The starting design was a 76-residue minibinder set against a DUF4176 domain-containing protein from Bacillota. All structures and binding effects described here were predicted, and none was measured.

Target sequence: MSQDIHNTDSLLPVGSVVILKGLDQTIMIYGRMQRQLGKSILWDYVGCPYPQGFLSEDYNIFFNHNQVYQTLFKGYETETELELREKLVEKFKQ

Starting design: GHNVEITEEAVAQFTDNGFRFLAGASPDIIIAVAQLEDGSYEIEVLDADGELLEEPRYARTLREAVRIARELKAAQ

Computed backbone of the complex, before any changes:
């Protein structure tokens, strides 16, 4: 978990649509606290192109919160999403 | 402002981590740049379903890859 995740509210919910620093492609977050297969680095997010959606693993992007330039849309938040978010933040604090 | 100039720094930021750099030329077209295992670059033009619109272009250097990516984006 990157140092930019200070508490549960810092981690964006899945479904969020963001603009990343240096990237001319809008990205939708579909996963959080993910590692690439065969690699040890833990990334805050994985996303796919927006509005295109998931194309394949070849075109997904792993990134950390500090790479987000702007949040265009914050994903859908419910008690269940918040419970999951809290578990993710706690699990990867260490 | 959502148009970001394609730069060597930006492309390298993603390709150095093993990801493709993506530029949305239009809602229907993505330009994708990947670094291959031999250190060369592959530049793709994709439709909204992720299918190739033309044969990939190849470059030996980041500078050339960026030039090609800019050219392809501008042509859309």

The binder lay mostly across target loops. Its Phe14, Phe21 and Leu22 covered a hydrophobic patch around target Leu23 and Ile61, while its Arg20, Ala32, Glu44 and Leu46 gathered around target Tyr59. Binder Asn17 and Phe19 rested on target Trp43. The binder's N-terminal loop ran past target Ile19 and Gly22, and target Asp24 formed hydrogen bonds with the binder backbone and a salt bridge with binder Lys73. Each trial modified the working design, meaning the best-ranked sequence up to that point.

## Trial 1: A23N

A23N underperformed the starting design in silico and was dropped. Ala23, in the binder's first strand, had only grazed target Asp24 and Gln25, yet with asparagine the complex could not be modelled reliably. A lightly engaged position may still have little room for a larger, polar group.

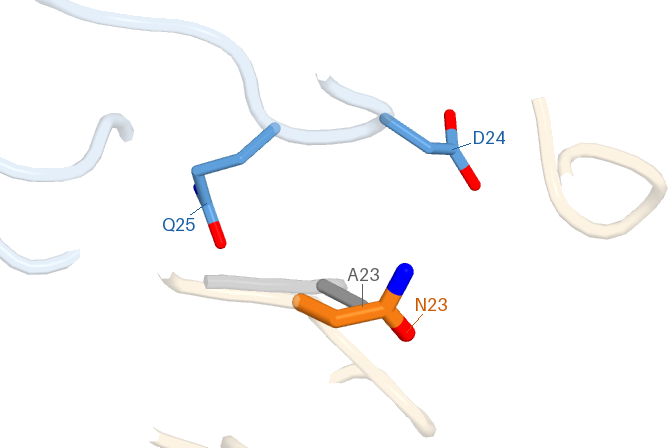
A23N beside target Asp24 and Gln25, with the old side chain in gray, the new one in orange and target residues in blue. The close-ups each come from a single predicted structure, whose polar contacts are dashed; only those that persist from model to model count as bonds in the text.

## Trial 2: V4L

V4L scored below the starting design. In the binder's N-terminal loop, Val4 had rested against target Gly22 and hydrogen-bonded through its backbone to target Asp24. Leucine preserved the hydrophobic character but gave no dependable placement, suggesting that side-chain shape mattered here.

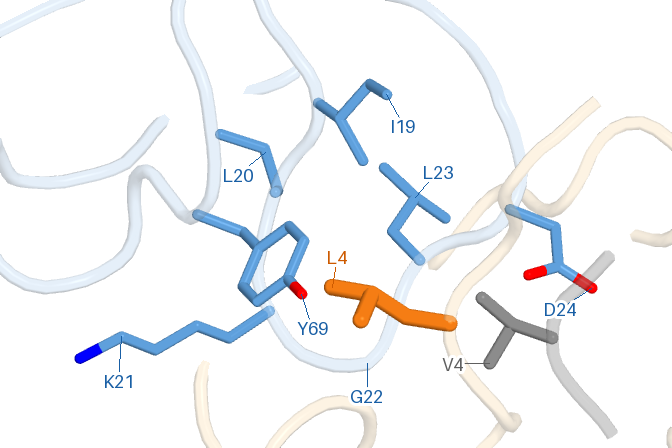
V4L with target Ile19 through Asp24 and Tyr69.

## Trial 3: L46I

L46I outperformed the starting design in silico and became the working design. Both side chains, in the binder's third strand, lay against target Tyr59, so the contacts did not explain the gain. One possibility is that isoleucine, being beta-branched, suited the strand better.

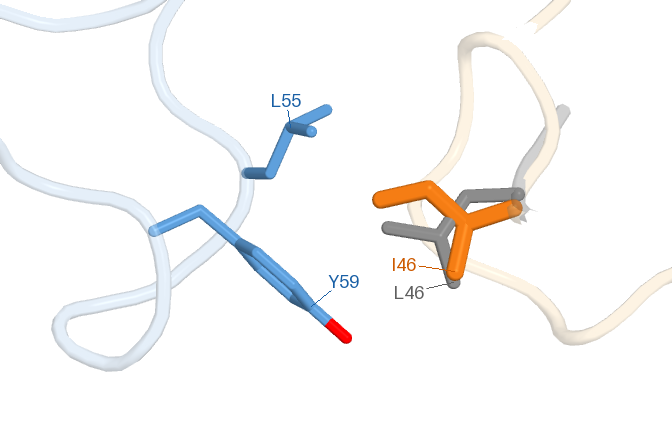
L46I near target Leu55 and Tyr59.

## Trial 4: F19W

With F19W, the binder scored below the working design. Its loop residue Phe19 had contacted target Gln36, Trp43 and Phe62. Tryptophan kept Gln36 and Phe62 but lost Trp43, so the larger ring probably fitted this site less well.

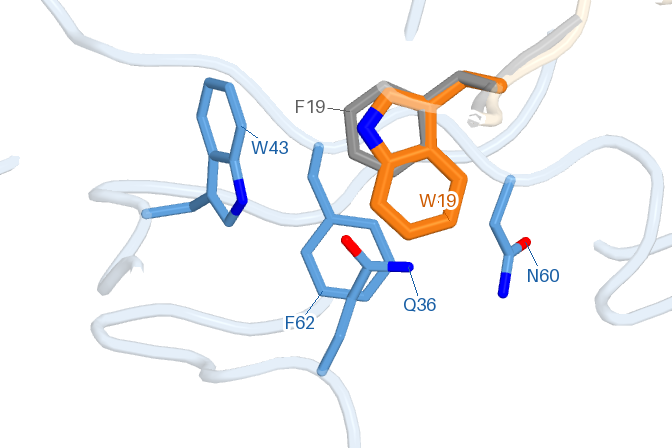
F19W among target Gln36, Trp43, Asn60 and Phe62.

## Trial 5: V4F + Q13L

V4F + Q13L scored far below the working design. Binder Val4 had sat against target Gly22, and Gln13, in the binder's first helix, had only brushed target Lys21 and Gln67. The double mutant had no reliable binding geometry, and this trial alone could not assign the loss to either mutation.

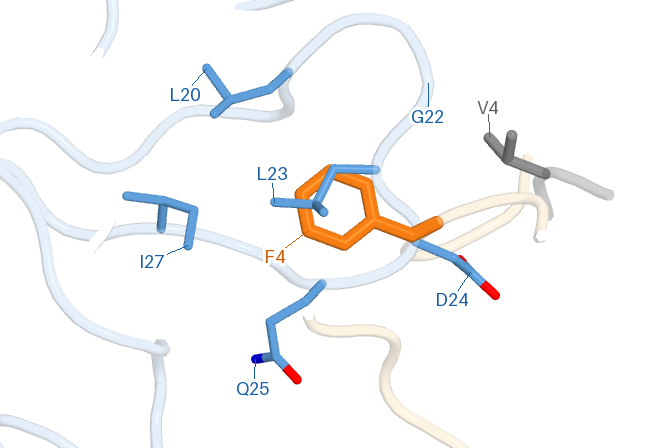
V4F, laid onto the earlier design's pose, near target Leu20, Gly22, Leu23 and Asp24.

## Trial 6: L22F

L22F underperformed the working design by a wide margin in silico. From the binder's first strand, Leu22 had fitted against target Gln25 and Ile61. The phenylalanine variant could not be placed with confidence, perhaps because a rigid ring was too bulky for the space leucine filled.

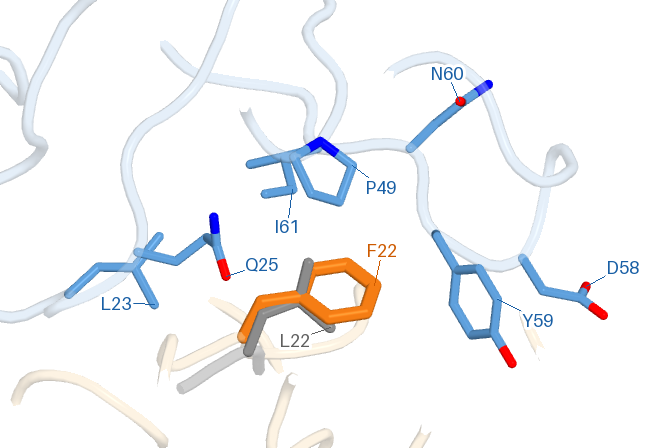
L22F with target residues including Leu23, Gln25, Tyr59 and Ile61.

## Trial 7: G18S + L22W

The pair G18S + L22W scored far below the working design. Binder Gly18 had made marginal contact with target Gln36, while binder Leu22 had met target Gln25 and Ile61. No trustworthy complex emerged. Crowding at position 22 would agree with L22F, although replacing a flexible loop glycine may also have contributed.

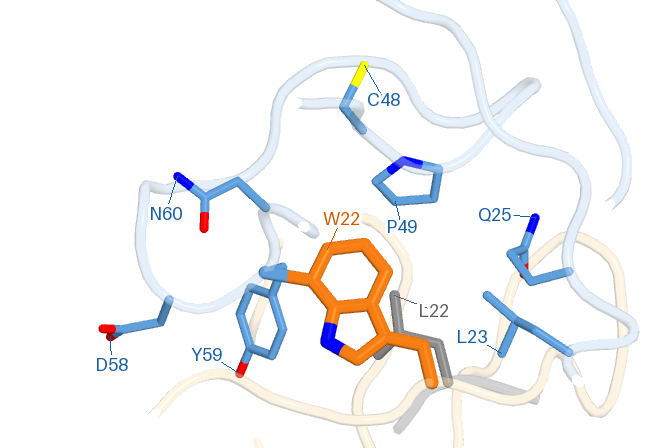
L22W with target residues including Leu23, Gln25, Pro49 and Tyr59.

## Trial 8: G24N

G24N underperformed the working design in silico. Gly24, in the binder's first strand, had shared a main-chain hydrogen bond with target Asp24. Asparagine lost that bond and leaned on target Gln25 instead. Glycine's conformational freedom may have been what let the two backbones meet.

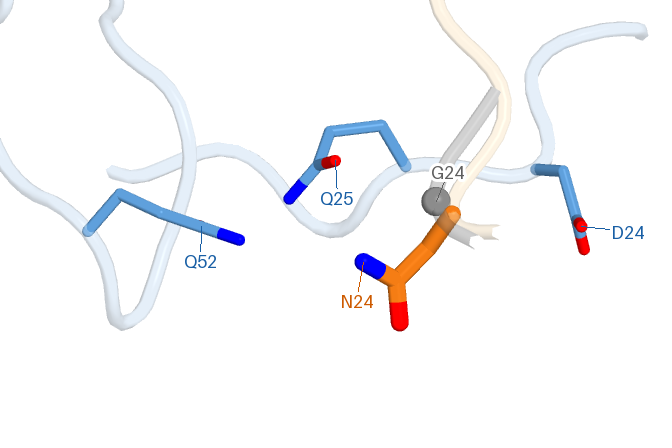
G24N beside target Asp24, Gln25 and Gln52.

## Trial 9: A32L + D49W

Combining A32L + D49W put the binder far below the working design in silico. Ala32, in the binder's second strand, had abutted target Tyr59, and binder loop residue Asp49 had just reached target Leu55. The variant's placement was uncertain. Both mutations added considerable bulk, and either could have obstructed the fit.

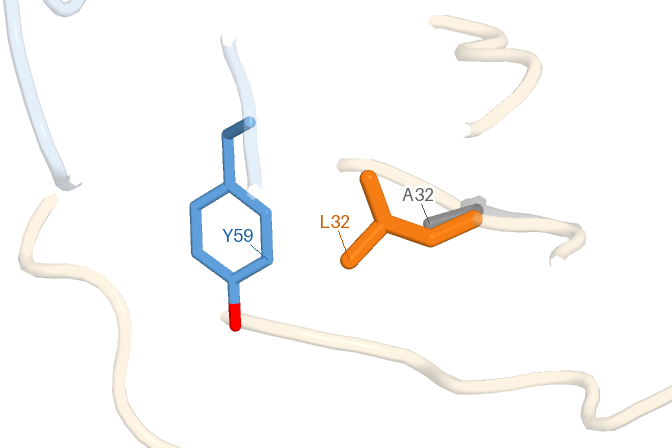
A32L next to target Tyr59.

## Trial 10: F19Q

F19Q scored far above the working design and was carried forward with L46I. Binder Phe19 had offered only packing, against target Gln36, Trp43 and Phe62. Glutamine stayed against Phe62 and also hydrogen-bonded to its backbone. Elsewhere, the backbone of binder Asn17 gained a hydrogen bond to target Gln36, while binder Phe14 lost contact with target Leu20.

The amide probably satisfied a backbone group on the target strand that neither phenylalanine nor tryptophan had engaged. A site lined with aromatic residues can thus favor a polar partner.

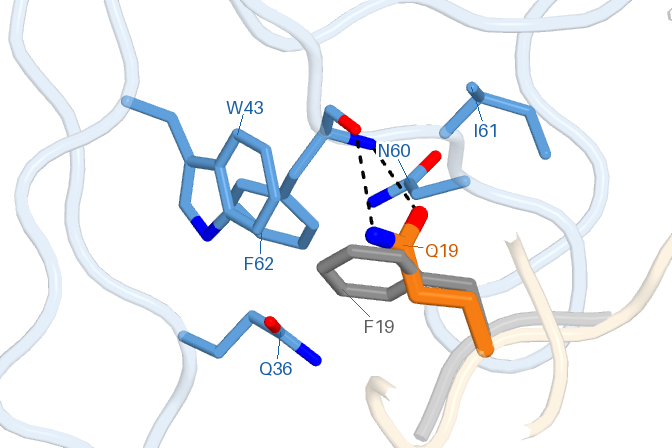
F19Q among target Gln36, Trp43, Asn60, Ile61 and Phe62.

## Trial 11: N17S + R20E

N17S + R20E greatly underperformed the working design in silico. Binder Asn17 had engaged target Gln36 and Trp43. Binder Arg20 had lain along target Asp58 and Tyr59, forming a salt bridge with Asp58 and a hydrogen bond to its backbone.

The mutated binder shifted position, bringing its Ser17 against target Lys74 and leaving its Glu20 in faint contact with target His65 and Thr71. Repulsion between the new glutamate and target Asp58 is a plausible cause, but the two mutations were not tested separately.

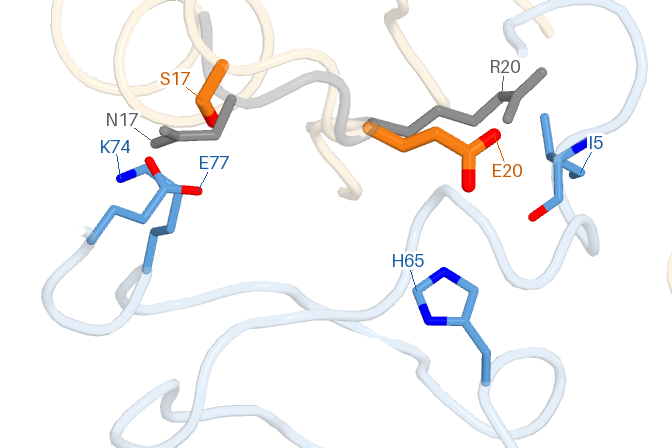
N17S + R20E, with the old binder laid onto the new pose, near target Ile5, His65, Lys74 and Glu77.

## Trial 12: H2Y + R20P

H2Y + R20P scored far below the working design. Binder His2 had contacted target Ile19 and Tyr69, and binder Arg20 had held target Asp58 and Tyr59. The variant yielded no convincing arrangement. Proline cannot form a salt bridge and restricts the loop backbone, which could account for the loss, though a contribution from H2Y remained possible.

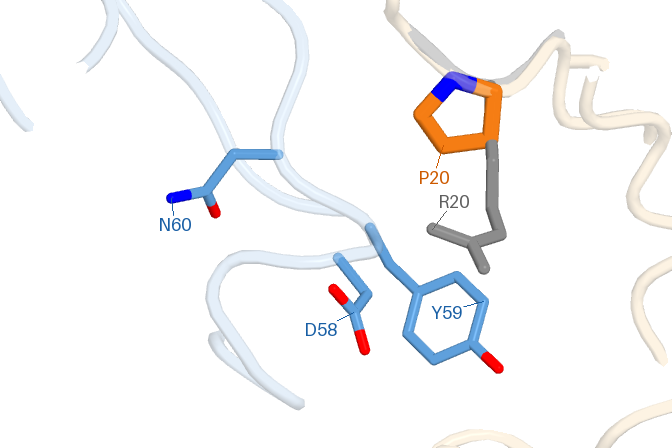
R20P, laid onto the earlier design's pose, beside target Asp58, Tyr59 and Asn60.

## Trial 13: R20L

The single mutation R20L fell far below the working design in silico. Leucine still touched target Tyr59 but lost all of arginine's interactions with target Asp58. Binder Asn17 also lost its hydrogen bond to target Gln36, although binder Phe14 regained target Leu20. With position 20 isolated, the result suggested that hydrophobic contact could not substitute for arginine's charge and hydrogen bonding.

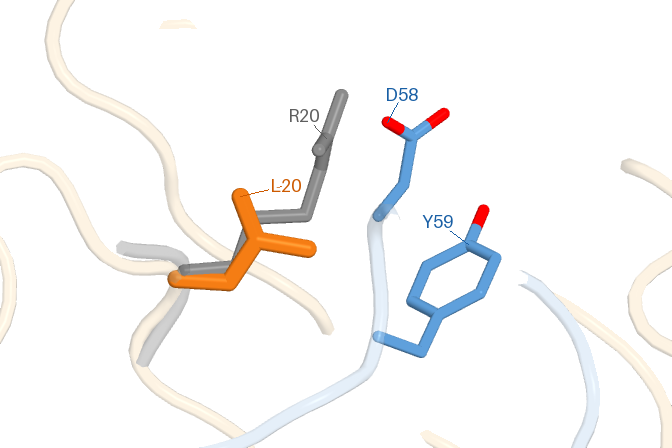
R20L beside target Asp58 and Tyr59.

## Trial 14: G1A + V4F

G1A + V4F outperformed the working design in silico, and both mutations were kept. Binder Val4, which by then rested on target Asp24, gave way to a phenylalanine spanning target Ile19, Lys21, Gly22 and Tyr69. Binder His2 picked up contact with Asp24, while binder position 1 had no persistent partner before or after.

The ring's broader coverage is the likelier source of the gain, and leucine in trial 2 may have lacked the reach or flat shape for it. V4F was never tested alone, however. The contrast with trial 5 could reflect Q13L there, or G1A and F19Q here.

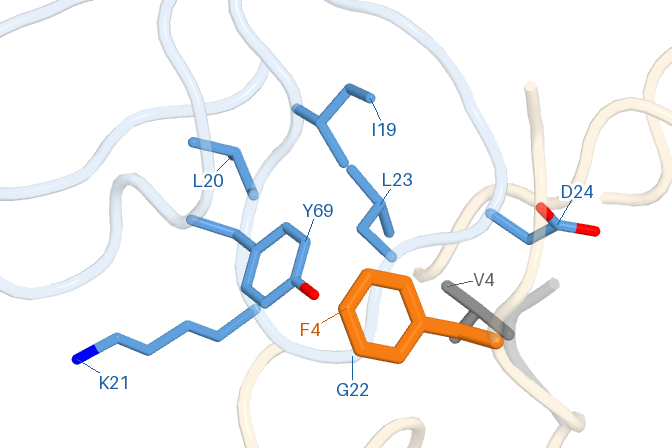
V4F with target Ile19 through Asp24 and Tyr69.

## Trial 15: Q19K + E44R

Q19K + E44R scored far below the working design. Binder Lys19 lay against target Gln36 and Trp43 but lacked glutamine's packing and hydrogen bond with target Phe62, and binder Asn17 came away from Trp43. In the binder's third strand, Arg44 maintained a hydrogen bond to target Tyr59 and added a salt bridge to target Asp58. The losses around position 19 may have outweighed that bridge, or binder Arg44 and Arg20 may have competed for the same aspartate.

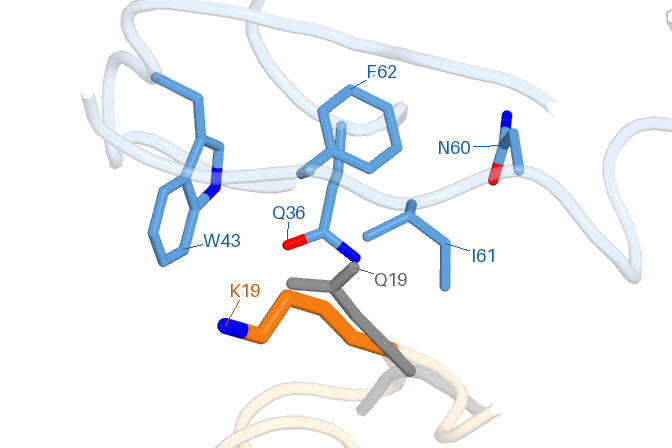
Q19K among target Gln36, Trp43, Asn60, Ile61 and Phe62.

## Trial 16: K73H

K73H underperformed the working design in silico and was not retained. Lys73, in the binder's second helix, had formed a salt bridge with target Asp24, whereas the shorter, mostly neutral histidine made no lasting target contact. Binder His2 also moved from target Asp24 to Tyr69, and binder Phe4 exchanged target Ile19 and Lys21 for Leu23 and Asp24. The bridge may therefore have helped organize the neighboring contacts too.

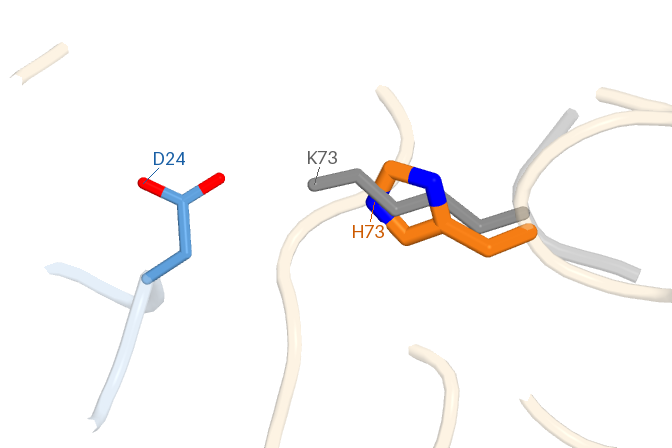
K73H near target Asp24.

## The final design and what the target favors

The best design overall, from trial 14, carried G1A + V4F + F19Q + L46I. It scored far above the starting design, and its interface was predicted with confidence.

Final design: AHNFEITEEAVAQFTDNGQRFLAGASPDIIIAVAQLEDGSYEIEVIDADGELLEEPRYARTLREAVRIARELKAAQ

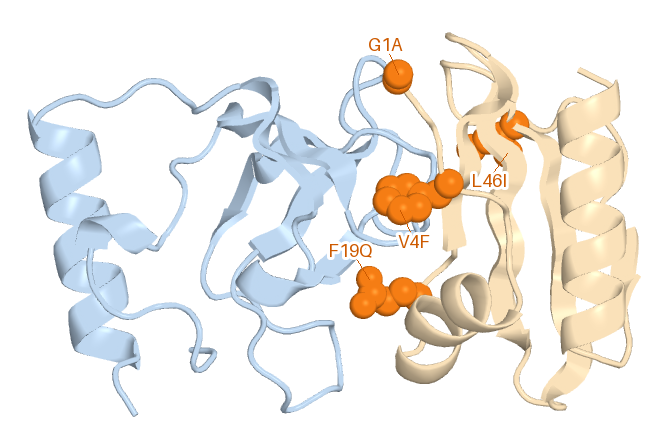
The final complex, with the target in pale blue, the binder in pale orange and side chains that differ from the start as orange spheres.

The predictions favored a binder with specific polar anchors: Gln19 for the backbone of target Phe62, Arg20 for target Asp58, and Gly24 and Lys73 for the backbone and charge, respectively, of target Asp24. They also favored closely fitted hydrophobic groups. Binder Phe14, Phe21 and Leu22 covered the patch at target Leu23 and Ile61, and binder Ala32 and Ile46 met target Tyr59 alongside a hydrogen bond from binder Glu44. In the final background, binder Phe4 extended the interface across target Ile19 and Tyr69.

The predictions argued against aromatic residues at binder positions 19 and 22, asparagine at 23 or 24, leucine at 4, and loss of the positive charge at 20 or 73. Added bulk at 32 and 49 was also disfavored, though tested only as a pair. In general, they favored side chains that preserved the polar anchors and matched the available space.